A tyrosine sits in a loop at the edge of this binding site, beside a hydrophobic patch formed by strands and a helix. The target is an archaeal winged helix-turn-helix transcriptional regulator.

Target sequence: MADIEILKQLFDKKIIRIIHVFLQNKNKQFYLRELGRAADVSPATTYRIIGKLVKAGIVEEVKISKFKVYKIIINEKTKGLAKLLKEEVNPLEIFVEKAKKLDDVDLIILQGKKTNKSANILIIGNDDMSKKVDEICKELKQKHNFNIDFLILSDLQFRQMTKLGVYSGDKKILWKKK

Starting minibinder: SSEIMKEAKKLMREIVKADAKEAPELLKELKVVKREAMASDDKRVKDFGKNVGFLIMTFKDDPEGTKKAMKELAKQ

A model of the two together, with the target as the first chain:
């Protein structure tokens, strides 16, 4: 029953966020509040979810002295969850795969560093695709709780702004049209 | 139209003078004005808004270079 209940709740964004934290840190033991902060979930909600995941055999509770820590159990159940949730582990990859298929996208850039909740994306291309990009971003927010702030610049605008002496900080090319 | 650009220029001049404690709130205000500029039907105002948006996006990683560009953009 607990296993079936967790499977039915795979679309619960808070449970998915907690599972992602574990899957990205498979060897790490987490304190409860550390886990909640990493997943952006309140302590009370994190406590309830951890109880379900322990009962379902996805997470193990370990006592270290007077403290409780939590670690993902590596088994066929959690391997299956990892495959099912691969899309949610890499929201930027999902964004790039969808956005590169739009007409007139020449370059997709990560501006600065992403967090587990957000990224700033610069797109070099035609502004006509702005509504379609926004729809992709809304889907990622709804499905994966991942916020993308994007800006579409023409190649000319991008070159002109960088020539004004702006050191733009870290930039990573996520995709470039060949 | 030109009022949106004037407000953005005023905010950018304030950000150029701002310290690390003051800049975050001014950037929030500039984001609002940038969104209004980008929603304009006037291509000149919209393009100006995109330039402001680029500067907002670069500020955290390169505040001094961004302030230099803000100063130049505010003169136009």
């Amino acid at each position: 029953m607990a296993d079936i209940e967790i499977l039915k709740q795979l679309f619960d964004k808070k449970i998915i966020r907690i599972i992602h934290v574990f899957l990205q840190n498979k060897n790490k033991q987490f304190y409860l509040r550390e886990l909640g902060r990493a997943a952006d979930v309140s302590p009370a909600t994190t406590y309830r979810i951890i109880g379900k995941l322990v009962k379902a055999g996805i997470v193990e509770e370990v006592k270290i002295s007077k403290f409780k820590v939590y670690k993902i159990i590596i088994n066929e159940k959690t391997k299956g969850l990892a495959k099912l949730l691969k899309e949610e582990v890499n929201p930027l990859e999902i964004f790039v795969e969808k956005a590169k298929k739009l007409d007139d996208v020449d370059l997709i850039i990560l501006q600065g560093k992403k967090t587990n909740k957000s990224a700033n994306i610069l797109i070099i291309g035609n502004d006509d695709m702005s509504k379609k990009v926004d729809e992709i971003c809304k889907e990622l927010k709804q499905k994966h709780n991942f916020n993308i702030d994007f800006l579409i610049l023409s190649d000319l605008q991008f070159r002109q702004m960088t020539k004004l002496g702006v050191y733009s900080g870290d930039k990573k090319i996520l995709w470039k049209k060949k | 139209s030109s009022e949106i650009m004037k407000e953005a220029k005023k905010l950018m001049r304030e950000i150029v003078k701002a310290d690390a404690k003051e800049a975050p709130e001014l950037l929030k205000e500039l984001k609002v004005v940038k969104r209004e500029a980008m929603a304009s039907d006037d291509k000149r105002v919209k393009d100006f808004g995109k330039n402001v948006g680029f500067l907002i996006m670069t500020f955290k990683d390169d505040p001094e270079g961004t302030k230099k560009a803000m100063k130049e953009l505010a003169k136009q």

All structures and binding effects described here were computed, and none was measured. Residues numbered up to 76 belong to the binder, and higher numbers to the target.

Initially, the binder's third helix laid Phe54 and Met57 against the patch around target Leu122, while Lys50 formed a salt bridge with Asp127. Asp62 reached the loop tyrosine, Tyr167. This design served as the first lead.

## Positions 53, 62 and 69

Gly53 to Val, Asp62 to Leu and Ala69 to Tyr gave much lower predicted affinity. No reliable pose emerged. Larger side chains may have crowded target Leu151 and Val166, and leucine could not replace Asp62's hydrogen bond to the Tyr167 backbone.

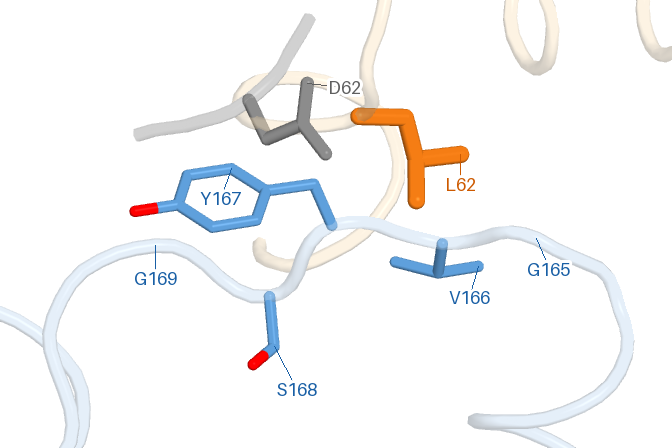
Asp62 to Leu, overlaid on the earlier pose near Val166 and Tyr167, with the old side chain gray, the new orange and target residues blue. The close-ups each come from a single predicted structure, whose polar contacts are dashed; the description keeps to bonds found in a majority of the models.

## Positions 54 and 76

Phe54 to Tyr with Gln76 to Leu was favored by the calculation and became the current lead. The ring kept target Leu122, traded Leu153, Phe158 and Met161 for Val166 and Tyr167, and hydrogen-bonded to Lys171. Its hydroxyl plausibly suited this polar rim, although Leu76, grazing Leu164, may also have contributed.

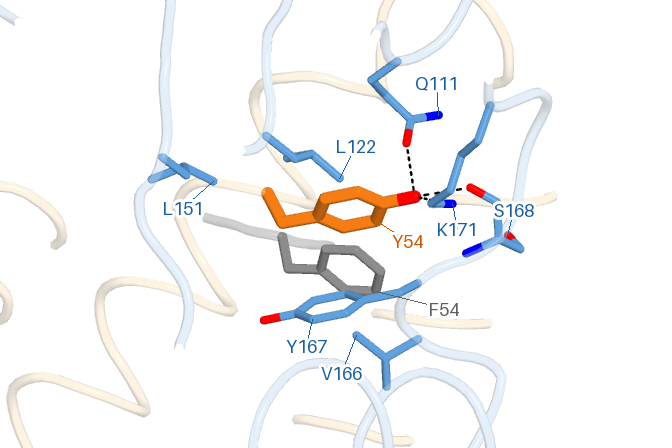
Phe54 to Tyr, with target Leu122, Tyr167 and Lys171.

## Positions 54, 57 and 69

Tyr54 to Phe, Met57 to Lys and Ala69 to Trp made a far poorer predicted binder. The variant could not be placed confidently. It lacked the hydroxyl for target Lys171, put a charge where methionine had lain against Leu122 and Phe150, and added bulk beside Val166.

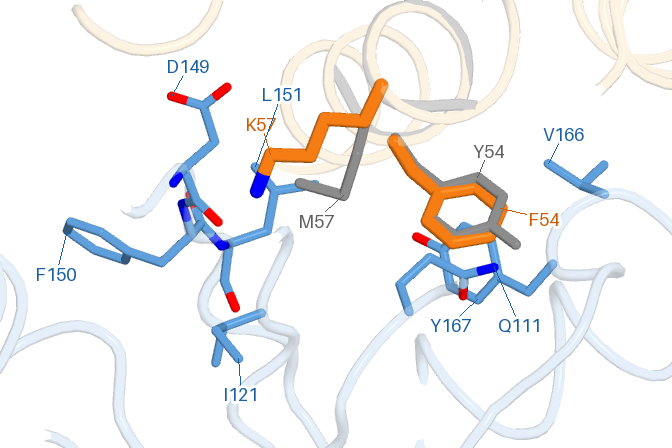
Tyr54 to Phe and Met57 to Lys, overlaid on the earlier pose near Phe150 and Tyr167.

## Positions 50 and 54

Predicted affinity fell sharply with Lys50 to Leu and Tyr54 to Gln. Leu50 still touched target Leu153 but lost the Asp127 salt bridge and a hydrogen bond to the Ile152 backbone. Gln54 rested only on Met161, giving up the ring's packing and the Lys171 bond.

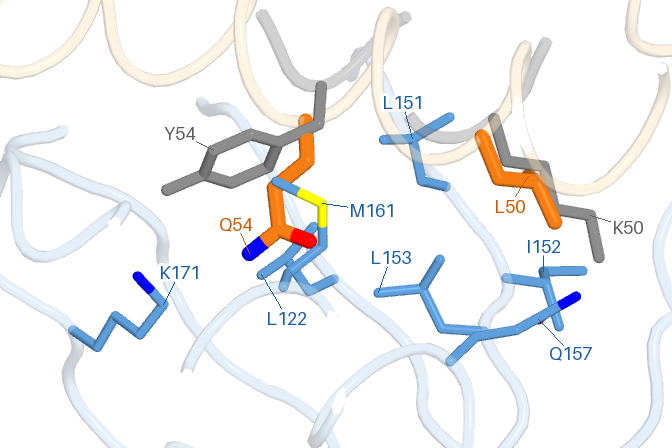
Tyr54 to Gln and Lys50 to Leu, with target Leu153, Met161 and Lys171.

## Positions 50, 55 and 72

Lys50 to Glu, Leu55 to Tyr and Glu72 to Arg were strongly disfavored by the calculation. Glu50 brought a negative charge near target Asp127, probably turning attraction into repulsion. New hydrogen bonds from Tyr55 and Arg72 to the backbones of Met161 and Leu164 did not compensate.

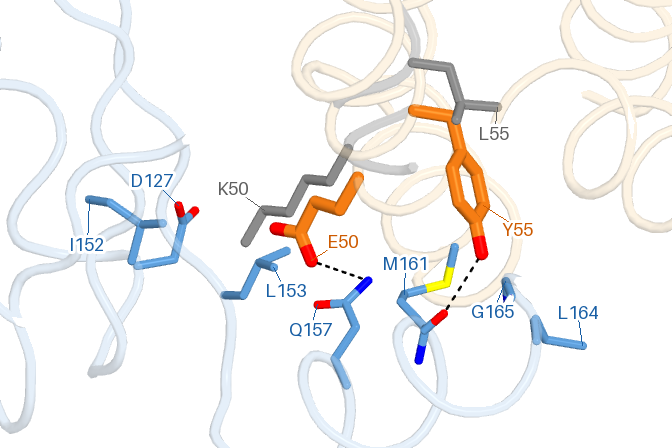
Lys50 to Glu and Leu55 to Tyr, with target Asp127 and Met161.

## Positions 69 and 72

Ala69 to Leu with Glu72 to Ala was predicted to be highly deleterious. No trustworthy pose was found. Glu72 had only brushed target Leu164, so crowding where Ala69 met Val166 seemed the likelier cause.

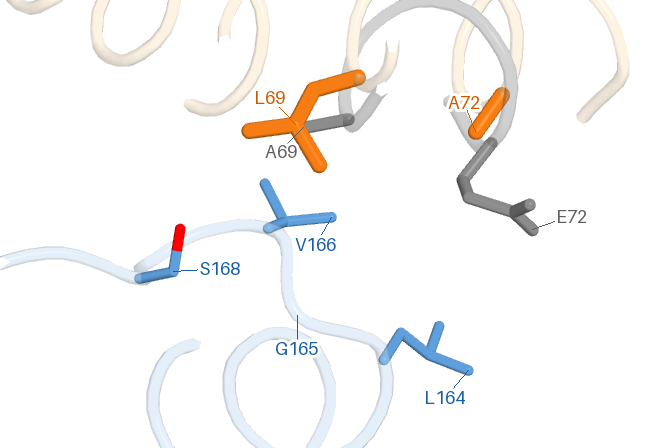
Ala69 to Leu and Glu72 to Ala, with target Leu164 and Val166.

## Positions 50, 54 and 58

With Lys50 to Asn, Tyr54 to Val and Thr58 to Ser, the variant was expected to be a much weaker binder. Asn50 kept the bond to target Ile152 but not the salt bridge. Val54 found hydrophobic neighbors, including Leu151 and Met161, yet lost Lys171 and Tyr167. Ser58 hydrogen-bonded to Gln111, where threonine had packed.

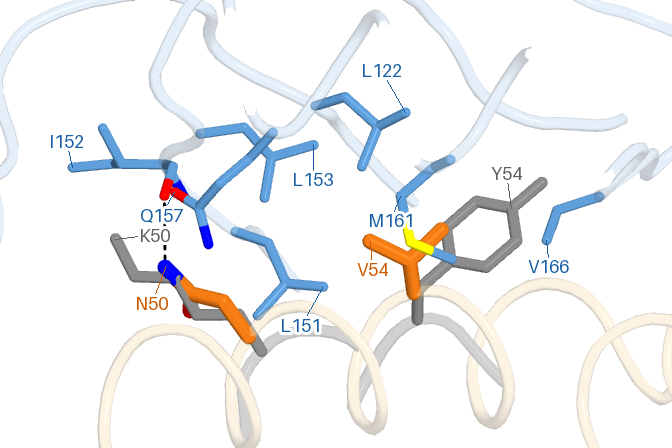
Tyr54 to Val and Lys50 to Asn, with target Leu151, Ile152 and Met161.

## Positions 53 and 54

Gly53 to Lys and Tyr54 to Asn greatly lowered predicted affinity. The binding mode became uncertain. Lysine was probably a poor fit beside hydrophobic target Leu151, and asparagine too short to replace the ring.

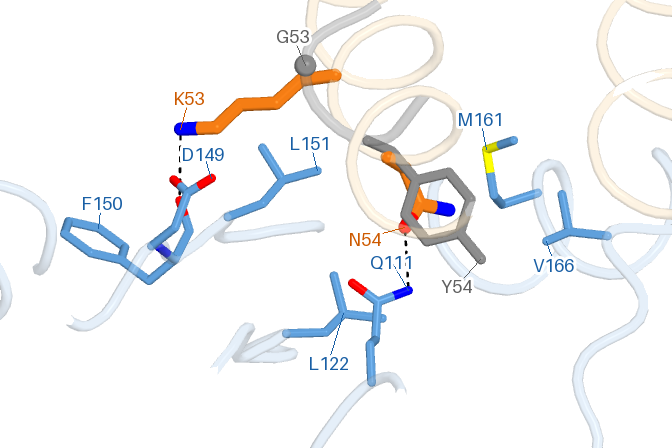
Tyr54 to Asn and Gly53 to Lys, with target Leu122 and Leu151.

## Positions 50, 55 and 72 again

Lys50 to Val, Leu55 to Val and Glu72 to Asp were predicted to be roughly neutral, and the current lead stayed. Val50 gave up the salt bridge but packed against target Leu151, Leu153 and Gln157. Val55 lost Val166, which Asp72 only skimmed, while binder Asn51 and Met57 gained contacts. The salt bridge thus appeared dispensable, suggesting that its loss alone did not explain the earlier declines.

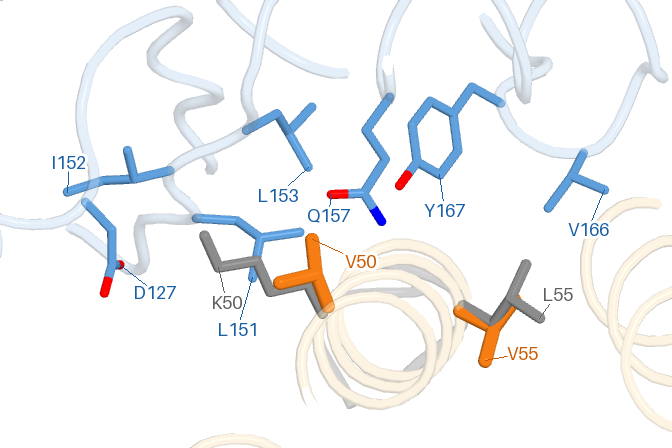
Lys50 to Val and Leu55 to Val, with target Asp127, Leu153 and Val166.

## Positions 2 and 72

Predicted affinity was higher with Ser2 to Asp and Glu72 to Leu, and both were carried forward. Position 2 made no lasting target contact either way. Leu72 settled against target Gly165, whose lack of a side chain may leave room for a nonpolar partner. Binder Asn51 also gained packing with Tyr167, and Met57 a backbone hydrogen bond to Asn120.

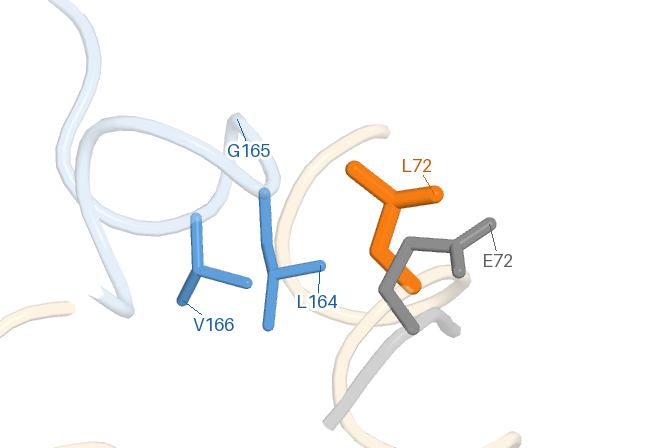
Glu72 to Leu, with target Leu164, Gly165 and Val166.

## Positions 51, 54 and 72

Asn51 to Lys, Tyr54 to Trp and Leu72 to Glu produced a much poorer predicted binder. The pose moved, and Lys51 lost asparagine's hydrogen bonds to target Gln157 and Tyr167. Trp54 packed broadly but lost the bonds to Lys171 and the Ser168 backbone, while Glu72 left Gly165.

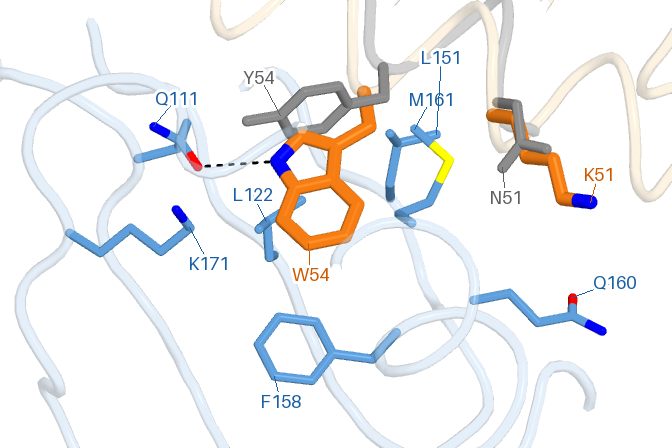
Tyr54 to Trp and Asn51 to Lys, with target Phe158, Met161 and Lys171.

## Positions 65 and 76

The calculation heavily disfavored Gly65 to Asn with Leu76 to Gln. Asn65 gained a hydrogen bond to the backbone of target Tyr167, but the binder shifted and Asn51 lost its hold on that residue. Gln76 lacked leucine's light touch on Met161 and Leu164.

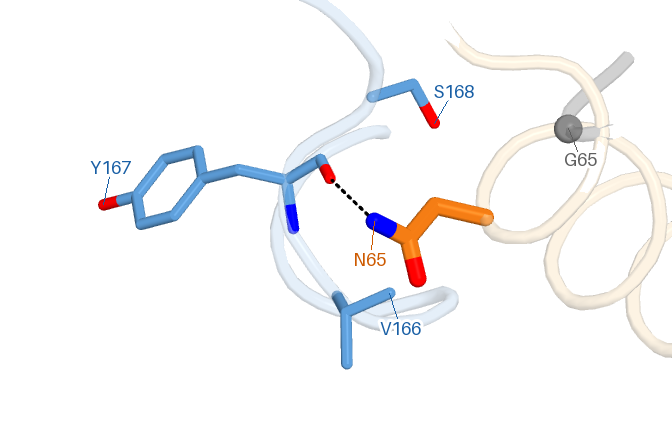
Gly65 to Asn, with target Val166, Tyr167 and Ser168.

## Positions 51, 54 and 57

Asn51 to Thr, Tyr54 to Ile and Met57 to His were expected to make a far weaker binder. No dependable pose remained. Together they removed side chains bonding to target Gln157, Tyr167 and Lys171, along with the flexible methionine lying across the strands.

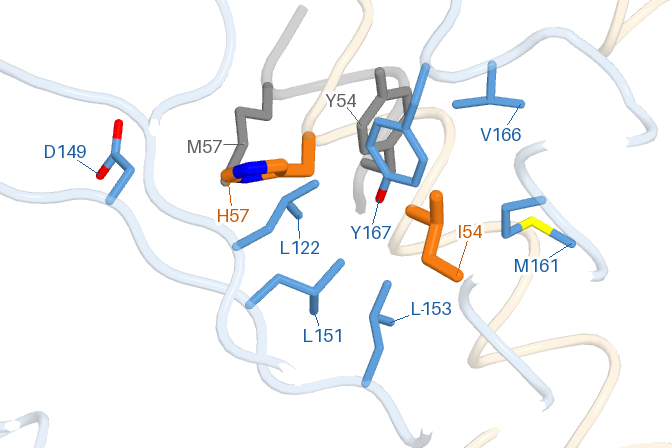
Tyr54 to Ile and Met57 to His, with target Leu122, Asp149 and Tyr167.

## Positions 44, 53 and 65

Arg44 to Lys, Gly53 to Ala and Gly65 to Asn were predicted to be beneficial, giving a new current lead. Ala53 packed against target Leu151, perhaps filling a small gap while steadying its helix. Position 44 stayed clear of the target, and Asn65 merely grazed Ser168. Its presence here hinted that losing Leu76 had caused the earlier decline.

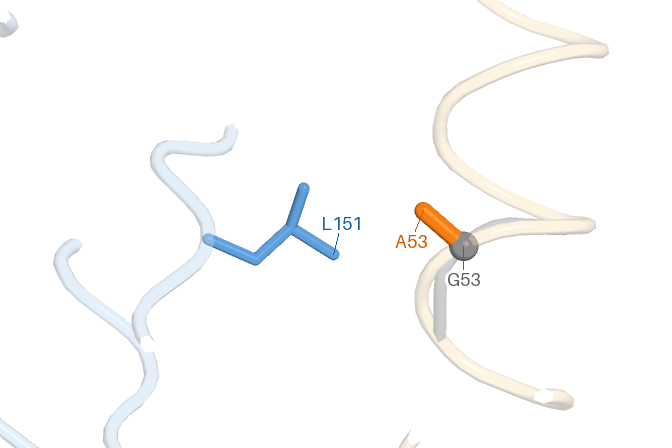
Gly53 to Ala, with target Leu151.

## Positions 62, 69 and 72

Asp62 to Leu, Ala69 to Leu and Leu72 to Lys left predicted affinity far lower. Position 62 had no stable contact before or after, and Leu69 still met target Val166. Lys72 exchanged packing on Gly165 for a bond to the Leu164 backbone, and binder Asn51 lost packing with Tyr167. These modest changes did not fully explain the drop.

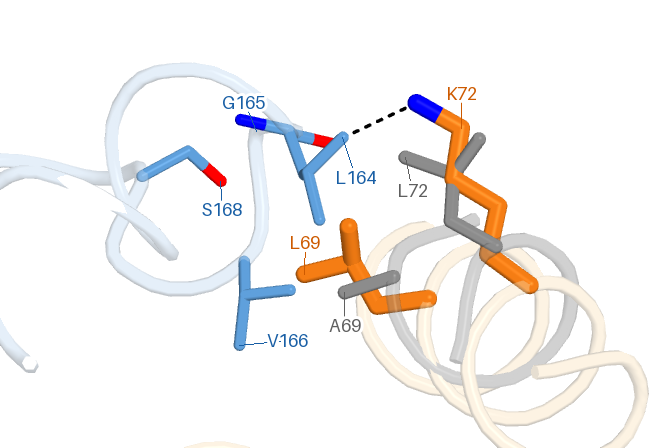
Ala69 to Leu and Leu72 to Lys, with target Leu164, Gly165 and Val166.

## Positions 51, 72 and 76

Asn51 to Leu, Leu72 to Met and Leu76 to Glu were predicted to be severely deleterious. Leu51 kept target Met161 but could not hydrogen-bond to Gln157 or Tyr167. The binder repositioned, with Met72 on Leu164 instead of Gly165 and Glu76 making no stable contact.

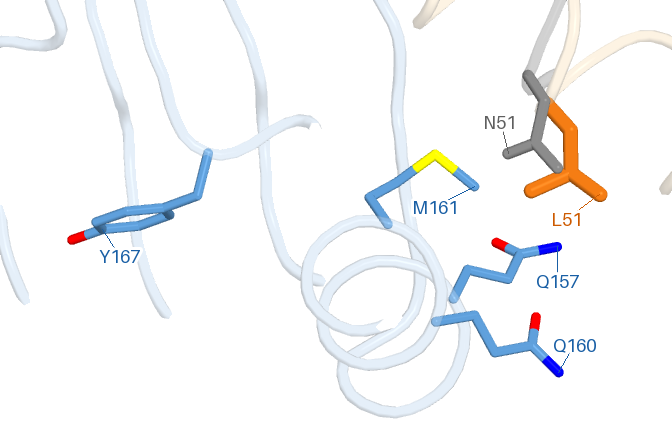
Asn51 to Leu, with target Gln157, Met161 and Tyr167.

## What the predictions favor

The best design carried Asp2, Lys44, Ala53, Tyr54, Asn65, Leu72 and Leu76. It was a far better predicted binder than the start, with a confidently modelled interface.

Final sequence: SDEIMKEAKKLMREIVKADAKEAPELLKELKVVKREAMASDDKKVKDFGKNVAYLIMTFKDDPENTKKAMKLLAKL

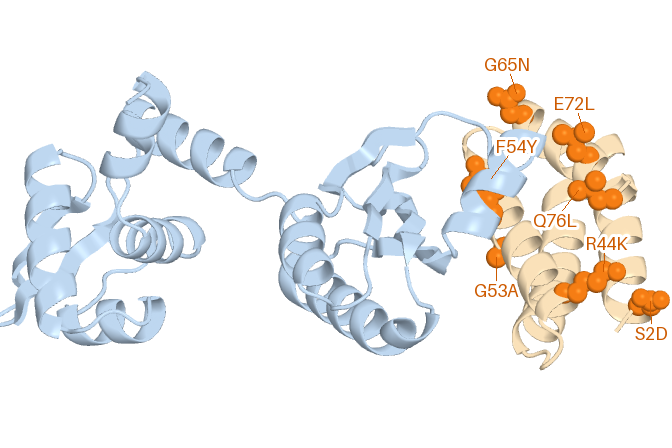
The final complex, with the target pale blue, the binder pale orange and substituted side chains as orange spheres.

Because substitutions came in groups, individual roles remain inferences. The predictions favored Tyr54, pairing a ring against target Leu122 with hydrogen bonds to Gln111, Ser168 and Lys171. They also favored Asn51 bridging Gln157 and Tyr167, and Met57 lying across the strands. Alanine suited positions 53 and 69, facing Leu151 and Val166, and leucine suited 72 and 76, near Gly165 and Leu164. Position 50 accepted lysine's salt bridge or, in one variant, valine's packing.

The changes to avoid, by these calculations, were an acid facing Asp127, bulk at 53 or 69, and replacement of Asn51, Tyr54, Met57 or the leucines at 72 and 76.